Minibinder design against an SH3 domain-containing protein from Amycolatopsis

The binder covers two parts of this Amycolatopsis SH3 domain-containing protein: a largely hydrophobic helix near the N-terminus, and a patch made mostly of loops, where tyrosines and aliphatic side chains lie among polar groups. Nothing here has been tested at the bench; all structures and effects on binding are computed.

Target sequence: MKVFKRLSTVGAIVALFSGFGGVAMASTESAESVEACPGGTYGTWCALTIAAVNVRAQPNSQSQRIVTLPNQSWFSLDCWTTGESIHGDNVWYSGTYTDYQNSVPVAIDGWVTGYYLATGHDPASPIGHC

Starting binder, 65 residues in three helices: NLLEIAEEFLKLVEKYKSSKKQEILQEIFEDMLEEALEKGEENIDPKEFVKKVEEKFLEIMSNPV

Predicted structure:
Amino acid sequence: MKVFKRLSTVGAIVALFSGFGGVAMASTESAESVEACPGGTYGTWCALTIAAVNVRAQPNSQSQRIVTLPNQSWFSLDCWTTGESIHGDNVWYSGTYTDYQNSVPVAIDGWVTGYYLATGHDPASPIGHC
Amino acid sequence: NLLEIAEEFLKLVEKYKSSKKQEILQEIFEDMLEEALEKGEENIDPKEFVKKVEEKFLEIMSNPV
């Protein structure tokens, strides 16, 4: 016996967004992928931050904050591992932020949650597991 | 009216190009709407409701993880 008249109001709204999201999201493929690092940036593969996010000493939000990256900062990605789940995404990237001090690049290493990186689906190809 | 609320929310979502930002917005919207409906709230203003969704989103995005 199926009682489809008892679906929650939230479920009906989610169905509407699923239909719209599938069409609209197809047009943004290039904004959500790992890219070759720009010149002057350490590393090979990079992603932009999509919000201000901390570079951490460990793959969790309770470890030492090394630096806070502004939104739209490049972070190079060396490898990924699982850590604290941030909004359902438990992938964290070990990598490098290139910080320019007096026109001199300084490498700052640490962990950044994949949820605040433009990596698309995490873990992102071509980034290997640590 | 749930349809009007959904229409206002879609306008908000269009402001943000990142699929991950859109996921955060949708999670906030669903949680807040579910809570409001469970409380039996009447006459939910679509524009005011969606404004509060965006305010919560911006609060989250301003506190780095």

Each candidate is made from the running best and compared with it, beginning with the starting binder.

The first candidate makes the change E23->N in binder helix 2, where the glutamate only grazes target Y115. If E23->N is applied, binding is predicted to stay about flat. Asparagine grazes the same tyrosine, which suggests that neither polar side chain contributes much. The change is not kept.

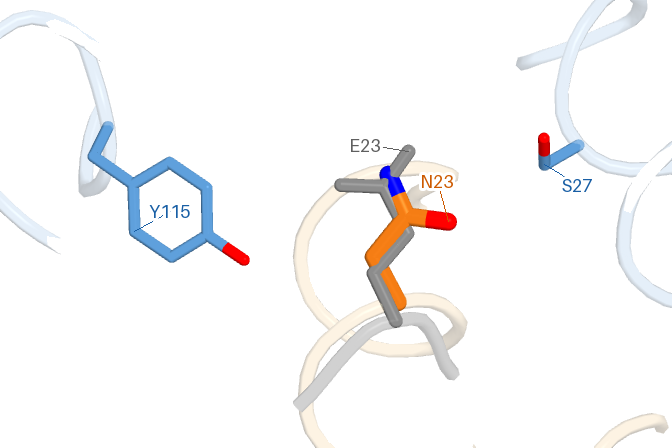
E23->N near target S27 and Y115, with the old side chain gray, the new one orange and target residues blue. These views use one predicted model apiece and draw its polar contacts as dashes; the text goes by what most predictions agree on, which may be fewer bonds.

Candidate 2 combines L2->K in helix 1 with K20->L in helix 2. Binder L2 just brushes target I13. Binder K20 lies against target I50 and Y115, hydrogen bonds to T119 and the backbones of G114, L117 and G120, and forms a salt bridge with D122. In the prediction, the pair seems unfavorable to binding and is dropped. No reliable bound arrangement emerges. Leucine cannot replace the polar bonds of a lysine amine, a plausible cause, though the two changes are not separated.

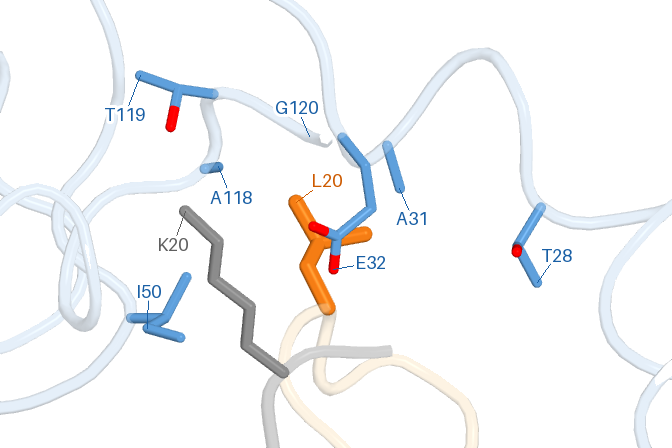
K20->L, with the variant laid onto the earlier pose, near target I50, A118, T119 and G120.

Candidate 3 places S18->F in the loop between binder helices 1 and 2, where the serine hydrogen bonds to target E32. As modelled, S18->F renders the binder less sticky toward the target, and serine stays. The variant cannot be placed with confidence. Phenylalanine may be too bulky here, and its ring cannot supply the hydrogen bond.

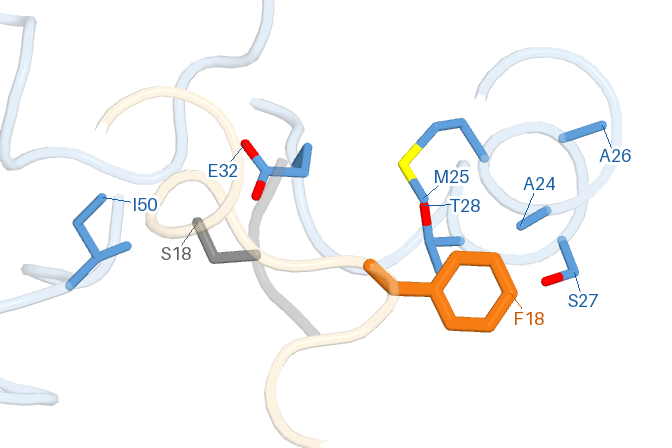
S18->F, with the variant laid onto the earlier pose, near target M25, T28, E32 and I50.

Candidate 4 tries E23->M, again replacing the glutamate that skims target Y115. By prediction, E23->M is a large improvement, and it becomes the running best. Methionine settles against target G120 and H121, and the binder shifts. Binder K20 now also rests on target G120, and binder I60 on target H87 and Y115, while binder P64 leaves target V53 and T68. Since asparagine also removes the charge without helping, the gain probably comes from a long, nonpolar side chain reaching this loop.

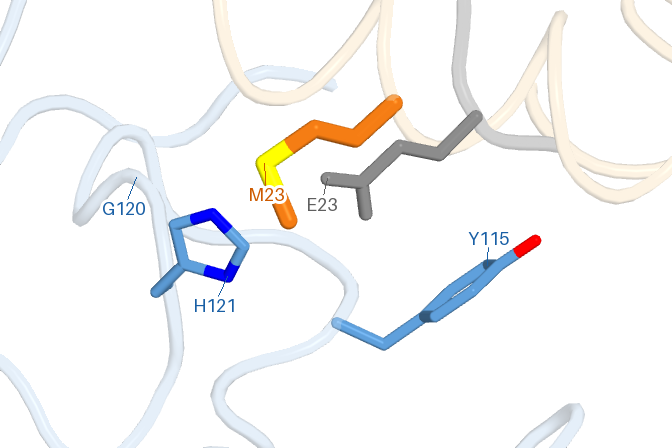
E23->M with target Y115, G120 and H121.

Candidate 5 pairs E14->K in helix 1 with S18->N in the loop. Binder E14 hardly meets target S27, and binder S18 now only brushes target E32 and I50. Predicted affinity for the pair is improved, and both changes carry forward. The lysine has no lasting target contact, while the asparagine lies against target E32. A somewhat longer polar side chain may fit the gap better, although the charge reversal could also contribute.

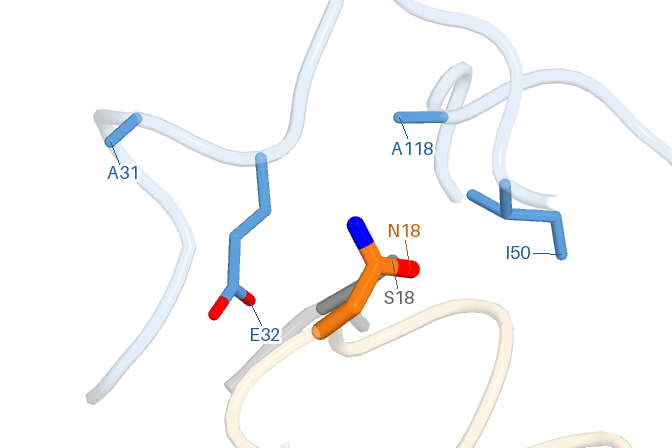
S18->N with target A31, E32, I50 and A118.

Candidate 6 alters adjacent loop residues with K17->P and N18->Q. Binder K17 grazes target T28, and binder N18 rests on target E32. Binding-wise, the variant is computed to be improved, and it becomes the running best. Proline still only grazes target T28, while glutamine reaches target I50. Elsewhere, binder L37 gains a backbone hydrogen bond to target R6, and binder M61 loses contact with target I50. Proline may stiffen the loop while glutamine adds reach, but their shares are unknown.

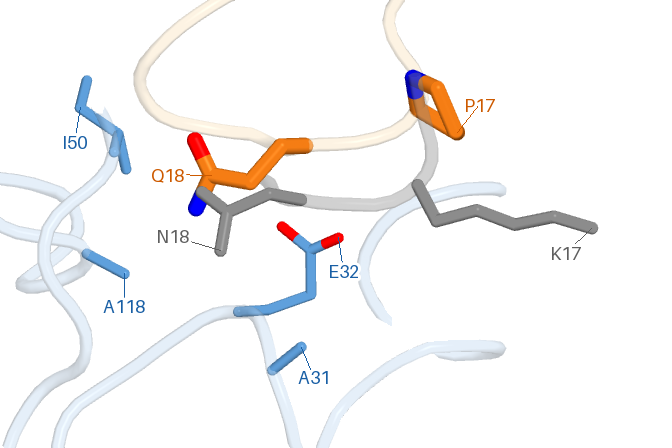
N18->Q and K17->P with target A31, E32, I50 and A118.

Candidate 7 carries E38->L in helix 2 and I60->E in helix 3. Binder E38 is in marginal contact with target V3 and R6. Binder I60 nestles among target H87, Y115 and Y116, with a backbone hydrogen bond to Y116. If both changes are applied, binding is expected to go down sharply, so neither is kept. Leucine finds no stable partner. Glutamate retains the H87 contact and the backbone bond, and hydrogen bonds to target Y115, but no longer packs against either tyrosine. Binder L37 and N63 lose their backbone bonds to the target. A charge in this aromatic patch is the likelier culprit.

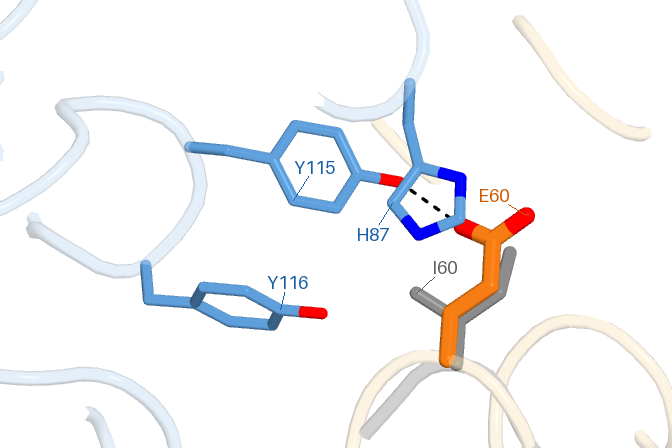
I60->E with target H87, Y115 and Y116.

Candidate 8 makes E27->N and L33->R, both in helix 2. Binder E27 skims target H87, and binder L33 leans on target V10. Placed in the running best, the pair seems inconsequential for predicted binding and is not adopted. Asparagine holds no contact, and arginine just reaches target T9. Binder E30 leaves target V14, and binder L37 loses its bond to target R6. These contacts with the target helix appear to carry little weight.

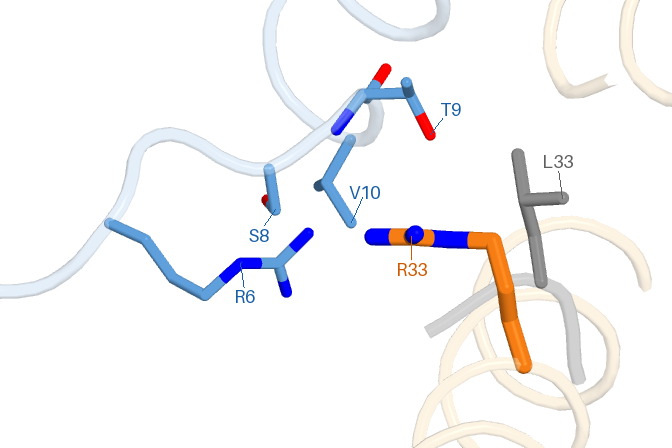
L33->R with target R6, S8, T9 and V10.

Candidate 9 puts S19->K at the start of helix 2, where the serine now lightly touches target E32. In the model, S19->K leaves the binder about as sticky as before, and serine stays. Lysine touches the glutamate just as lightly, with no salt bridge, so a nearby opposite charge is apparently not enough. The backbone bond from binder L37 to target R6 disappears without evident cost.

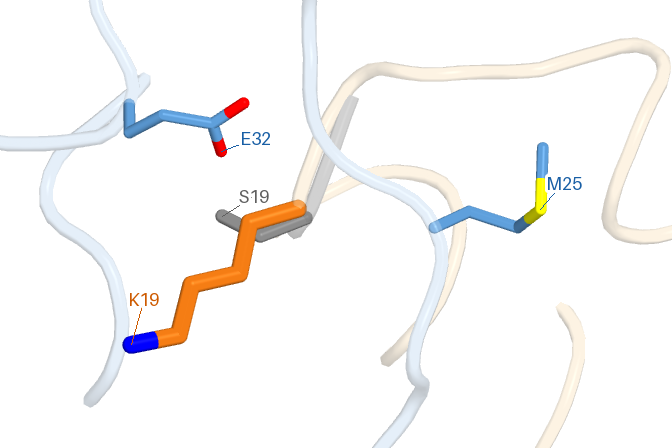
S19->K with target M25 and E32.

Candidate 10 joins K20->Y and E34->D in helix 2. Binder K20 sits against target I50 and G120, hydrogen bonds to T119 and the G114 and L117 backbones, and pairs with D122. Binder E34 rests on target L7. The combination is predicted to be a major setback and is discarded. With no dependable pose, new contacts cannot be assigned. A rigid, neutral ring probably suits the lysine's polar site poorly, though the aspartate may share the blame.

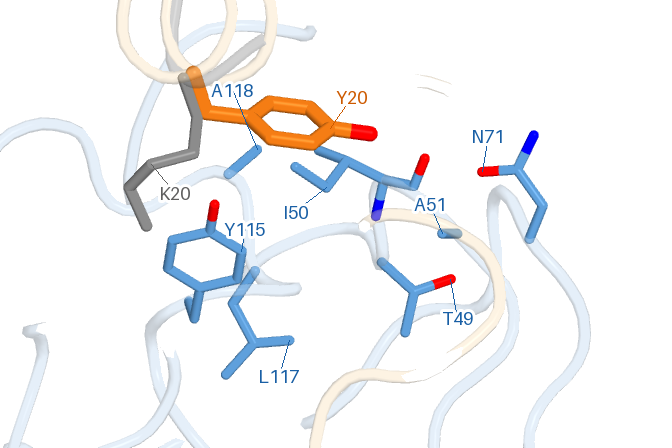
K20->Y, with the variant laid onto the earlier pose, near target I50, Y115, L117 and A118.

Candidate 11 combines I24->L in helix 2 with N63->H in the binder's tail. Binder I24 presses on target Y115, and binder N63 makes a backbone hydrogen bond to target Y116. Computed affinity for the pair is severely compromised, and the running best stands. Leucine moves over to target H87, and histidine has no persistent contact. Binder K20 and M23 lose their packing against target G120, and binder I60 leaves target H87. New contacts by binder K20, K21 and P64 do not compensate. A loosened hold on the two tyrosines may explain the loss, which could stem from either change.

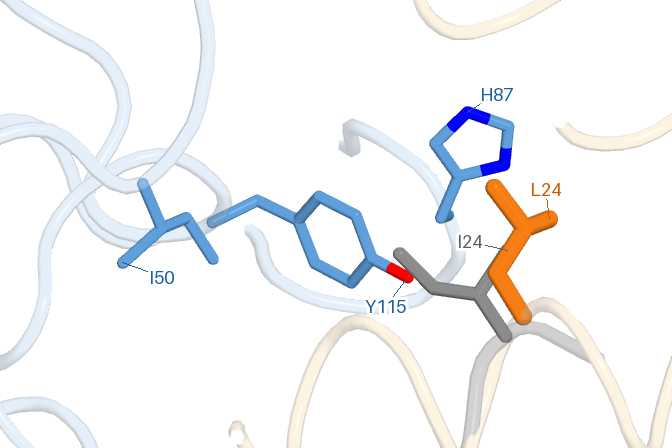
I24->L with target I50, H87 and Y115.

Candidate 12 makes K20->R and E34->D, replacing the lysine bonded into the target loop from G114 to D122 and the glutamate lying on target L7. Binding-wise, the variant is predicted to be greatly impaired, and it is dropped. Arginine keeps target I50, G114, T119 and D122, adding a salt bridge to D89 and a bond to the Y115 backbone, but gives up L117 and G120. Aspartate hydrogen bonds to target S8, and binder M23 comes off target G120. The larger arginine head may disturb the fit despite keeping the charge. However, E34->D is present in candidate 10 too and cannot be cleared.

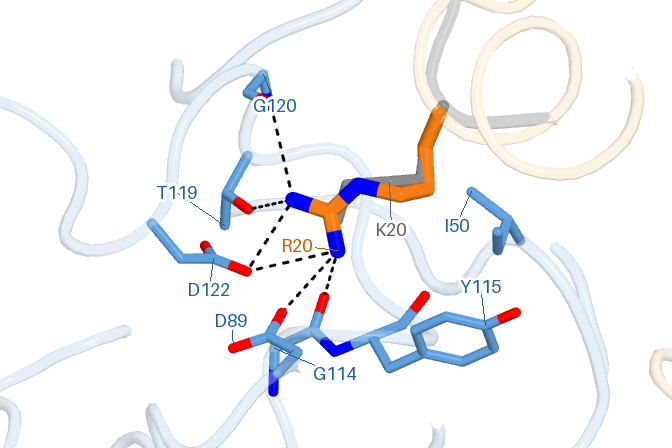
K20->R with target I50, D89, G114, Y115, T119, G120 and D122.

Candidate 13 applies Q18->N and M23->E. Binder Q18 lies on target I50, and binder M23 on target G120 and H121. With both applied, modelled binding goes down steeply, and neither is retained. Asparagine still meets target I50 and hydrogen bonds to E32, but glutamate only brushes target M25 and Y115. Binder K20 also stops packing against target G120. Together with candidate 4, this points to the missing methionine as the probable main cause.

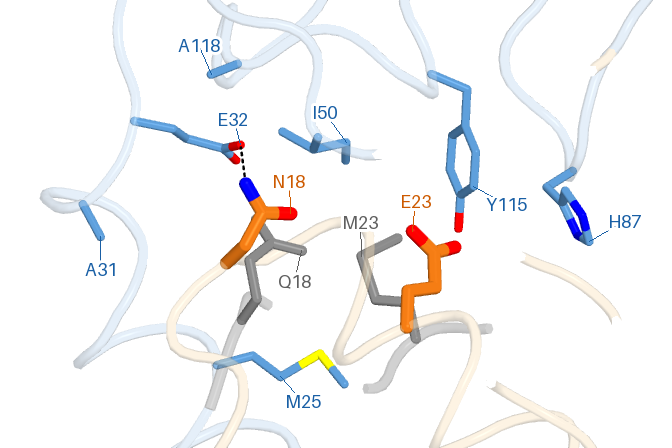
Q18->N and M23->E with target M25, E32, I50 and Y115.

Candidate 14 shortens a helix 2 side chain with E30->D, where the glutamate lies across target V10 and V14. It seems from the prediction that E30->D makes little difference to binding, and it is not carried forward. Aspartate has no regular contact with the target. An acidic side chain resting on two valines probably offers little to lose.

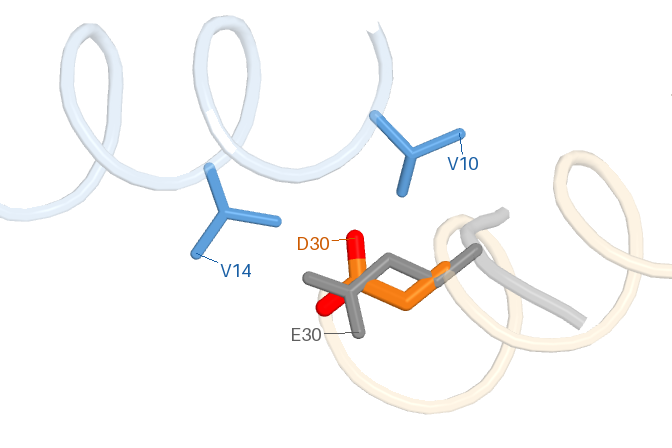
E30->D with target V10 and V14.

Candidate 15 introduces V13->F in helix 1 and Q26->F in helix 2. Binder V13 has no consistent target contact, and binder Q26 grazes the target's V14 and S18. The pair is a large predicted setback and is left behind. Binder F13 stays off the target, while F26 lies on target V14. Binder E30 loses that valine, binder L37 loses its bond to target R6, and binder Q18 gains target E32. These contacts do not explain so large a drop.

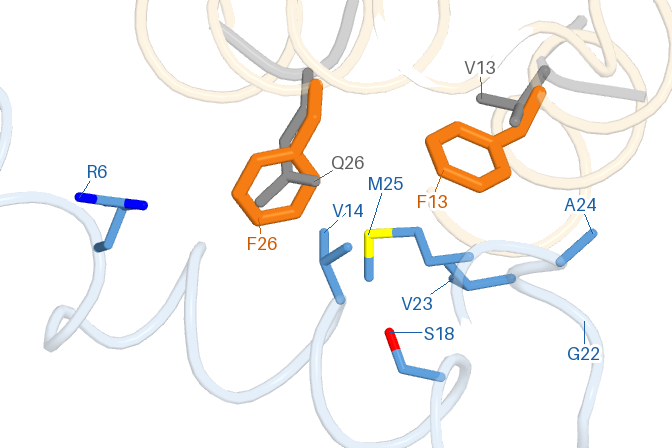
Q26->F and V13->F with target R6, V14, S18 and M25.

Candidate 16 makes L37->S in helix 2, where the leucine rests against target R6 and forms a backbone hydrogen bond to it. Expected affinity for L37->S is compromised, so leucine stays. Serine holds no target contact, and target I50 loses binder Q18 while gaining binder M61. Because candidates 8 and 9 shed the backbone bond harmlessly, the loss of leucine's nonpolar bulk is the more plausible reason.

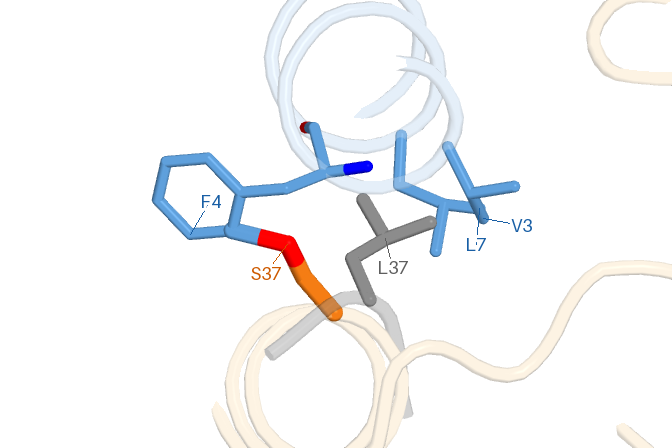
L37->S, with the old binder laid onto the new pose, near target V3, F4 and L7.

Candidate 17 brings together Q18->M and I24->M. Binder Q18 contacts target I50, and binder I24 contacts target Y115. In computed binding, this variant is heavily impaired, and it is not kept. Both methionines hold the old partners, with binder M18 adding target E32 and binder M24 adding target I50. However, binder K20 and M23 no longer pack against target G120, and binder L37 loses its backbone bond. The new side chains may nudge helix 2 out of its seat, though neither is tested alone.

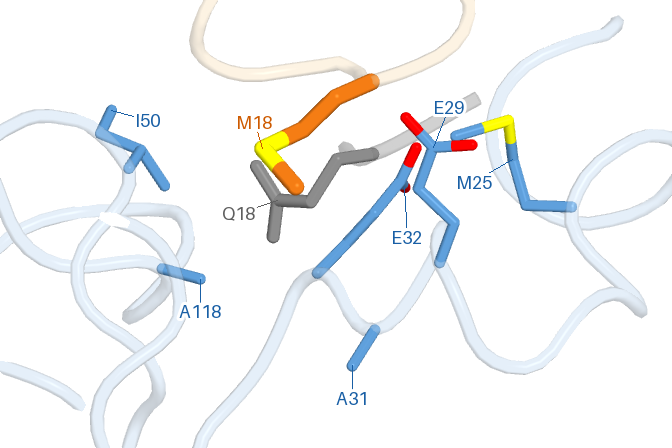
Q18->M with target M25, E32, I50 and A118.

The overall best is candidate 6, which carries E14->K, K17->P, S18->Q and E23->M relative to the start. It is predicted to bind far better than the starting binder, and its interface is modelled with confidence.

Final sequence: NLLEIAEEFLKLVKKYPQSKKQMILQEIFEDMLEEALEKGEENIDPKEFVKKVEEKFLEIMSNPV

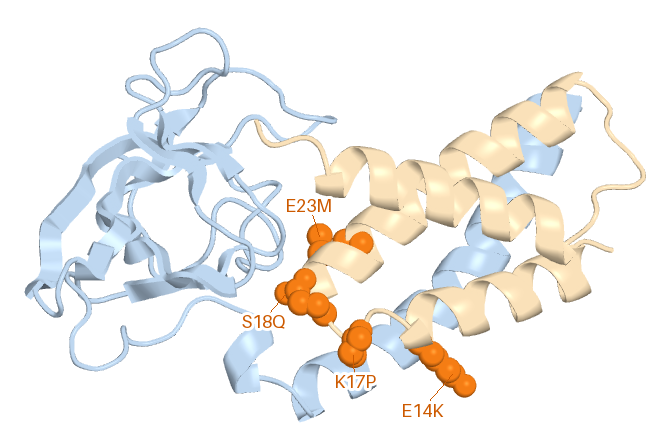
The whole final complex, with the target pale blue, the binder pale orange and side chains that differ from the start as orange spheres.

The predictions favor a binder seated closely on the target loop from G114 to D122. At binder position 20 they favor lysine, which bonds to that loop's backbone, T119 and D122. At position 23 they favor methionine against target G120 and H121, the only gain traced to a single change. Isoleucines at binder positions 24 and 60 cover target Y115, with I60 also meeting H87 and Y116, while binder M61, N63 and V65 gather around target Y116. A polar amide suits binder position 18, best seen as glutamine next to proline 17, and leucine suits position 37 against target R6. Binder positions 19, 27, 30 and 33 tolerate the substitutions tried.

The predictions disfavor phenylalanine at binder position 18, glutamate or asparagine in place of methionine 23, and serine at 37. On the weaker evidence of paired changes, they also argue against replacing binder K20 or I24, even conservatively, putting a charge at 60, or adding aromatic rings at 13 and 26. Extra contacts elsewhere bring no predicted benefit in any candidate that gives up the packing against target G120.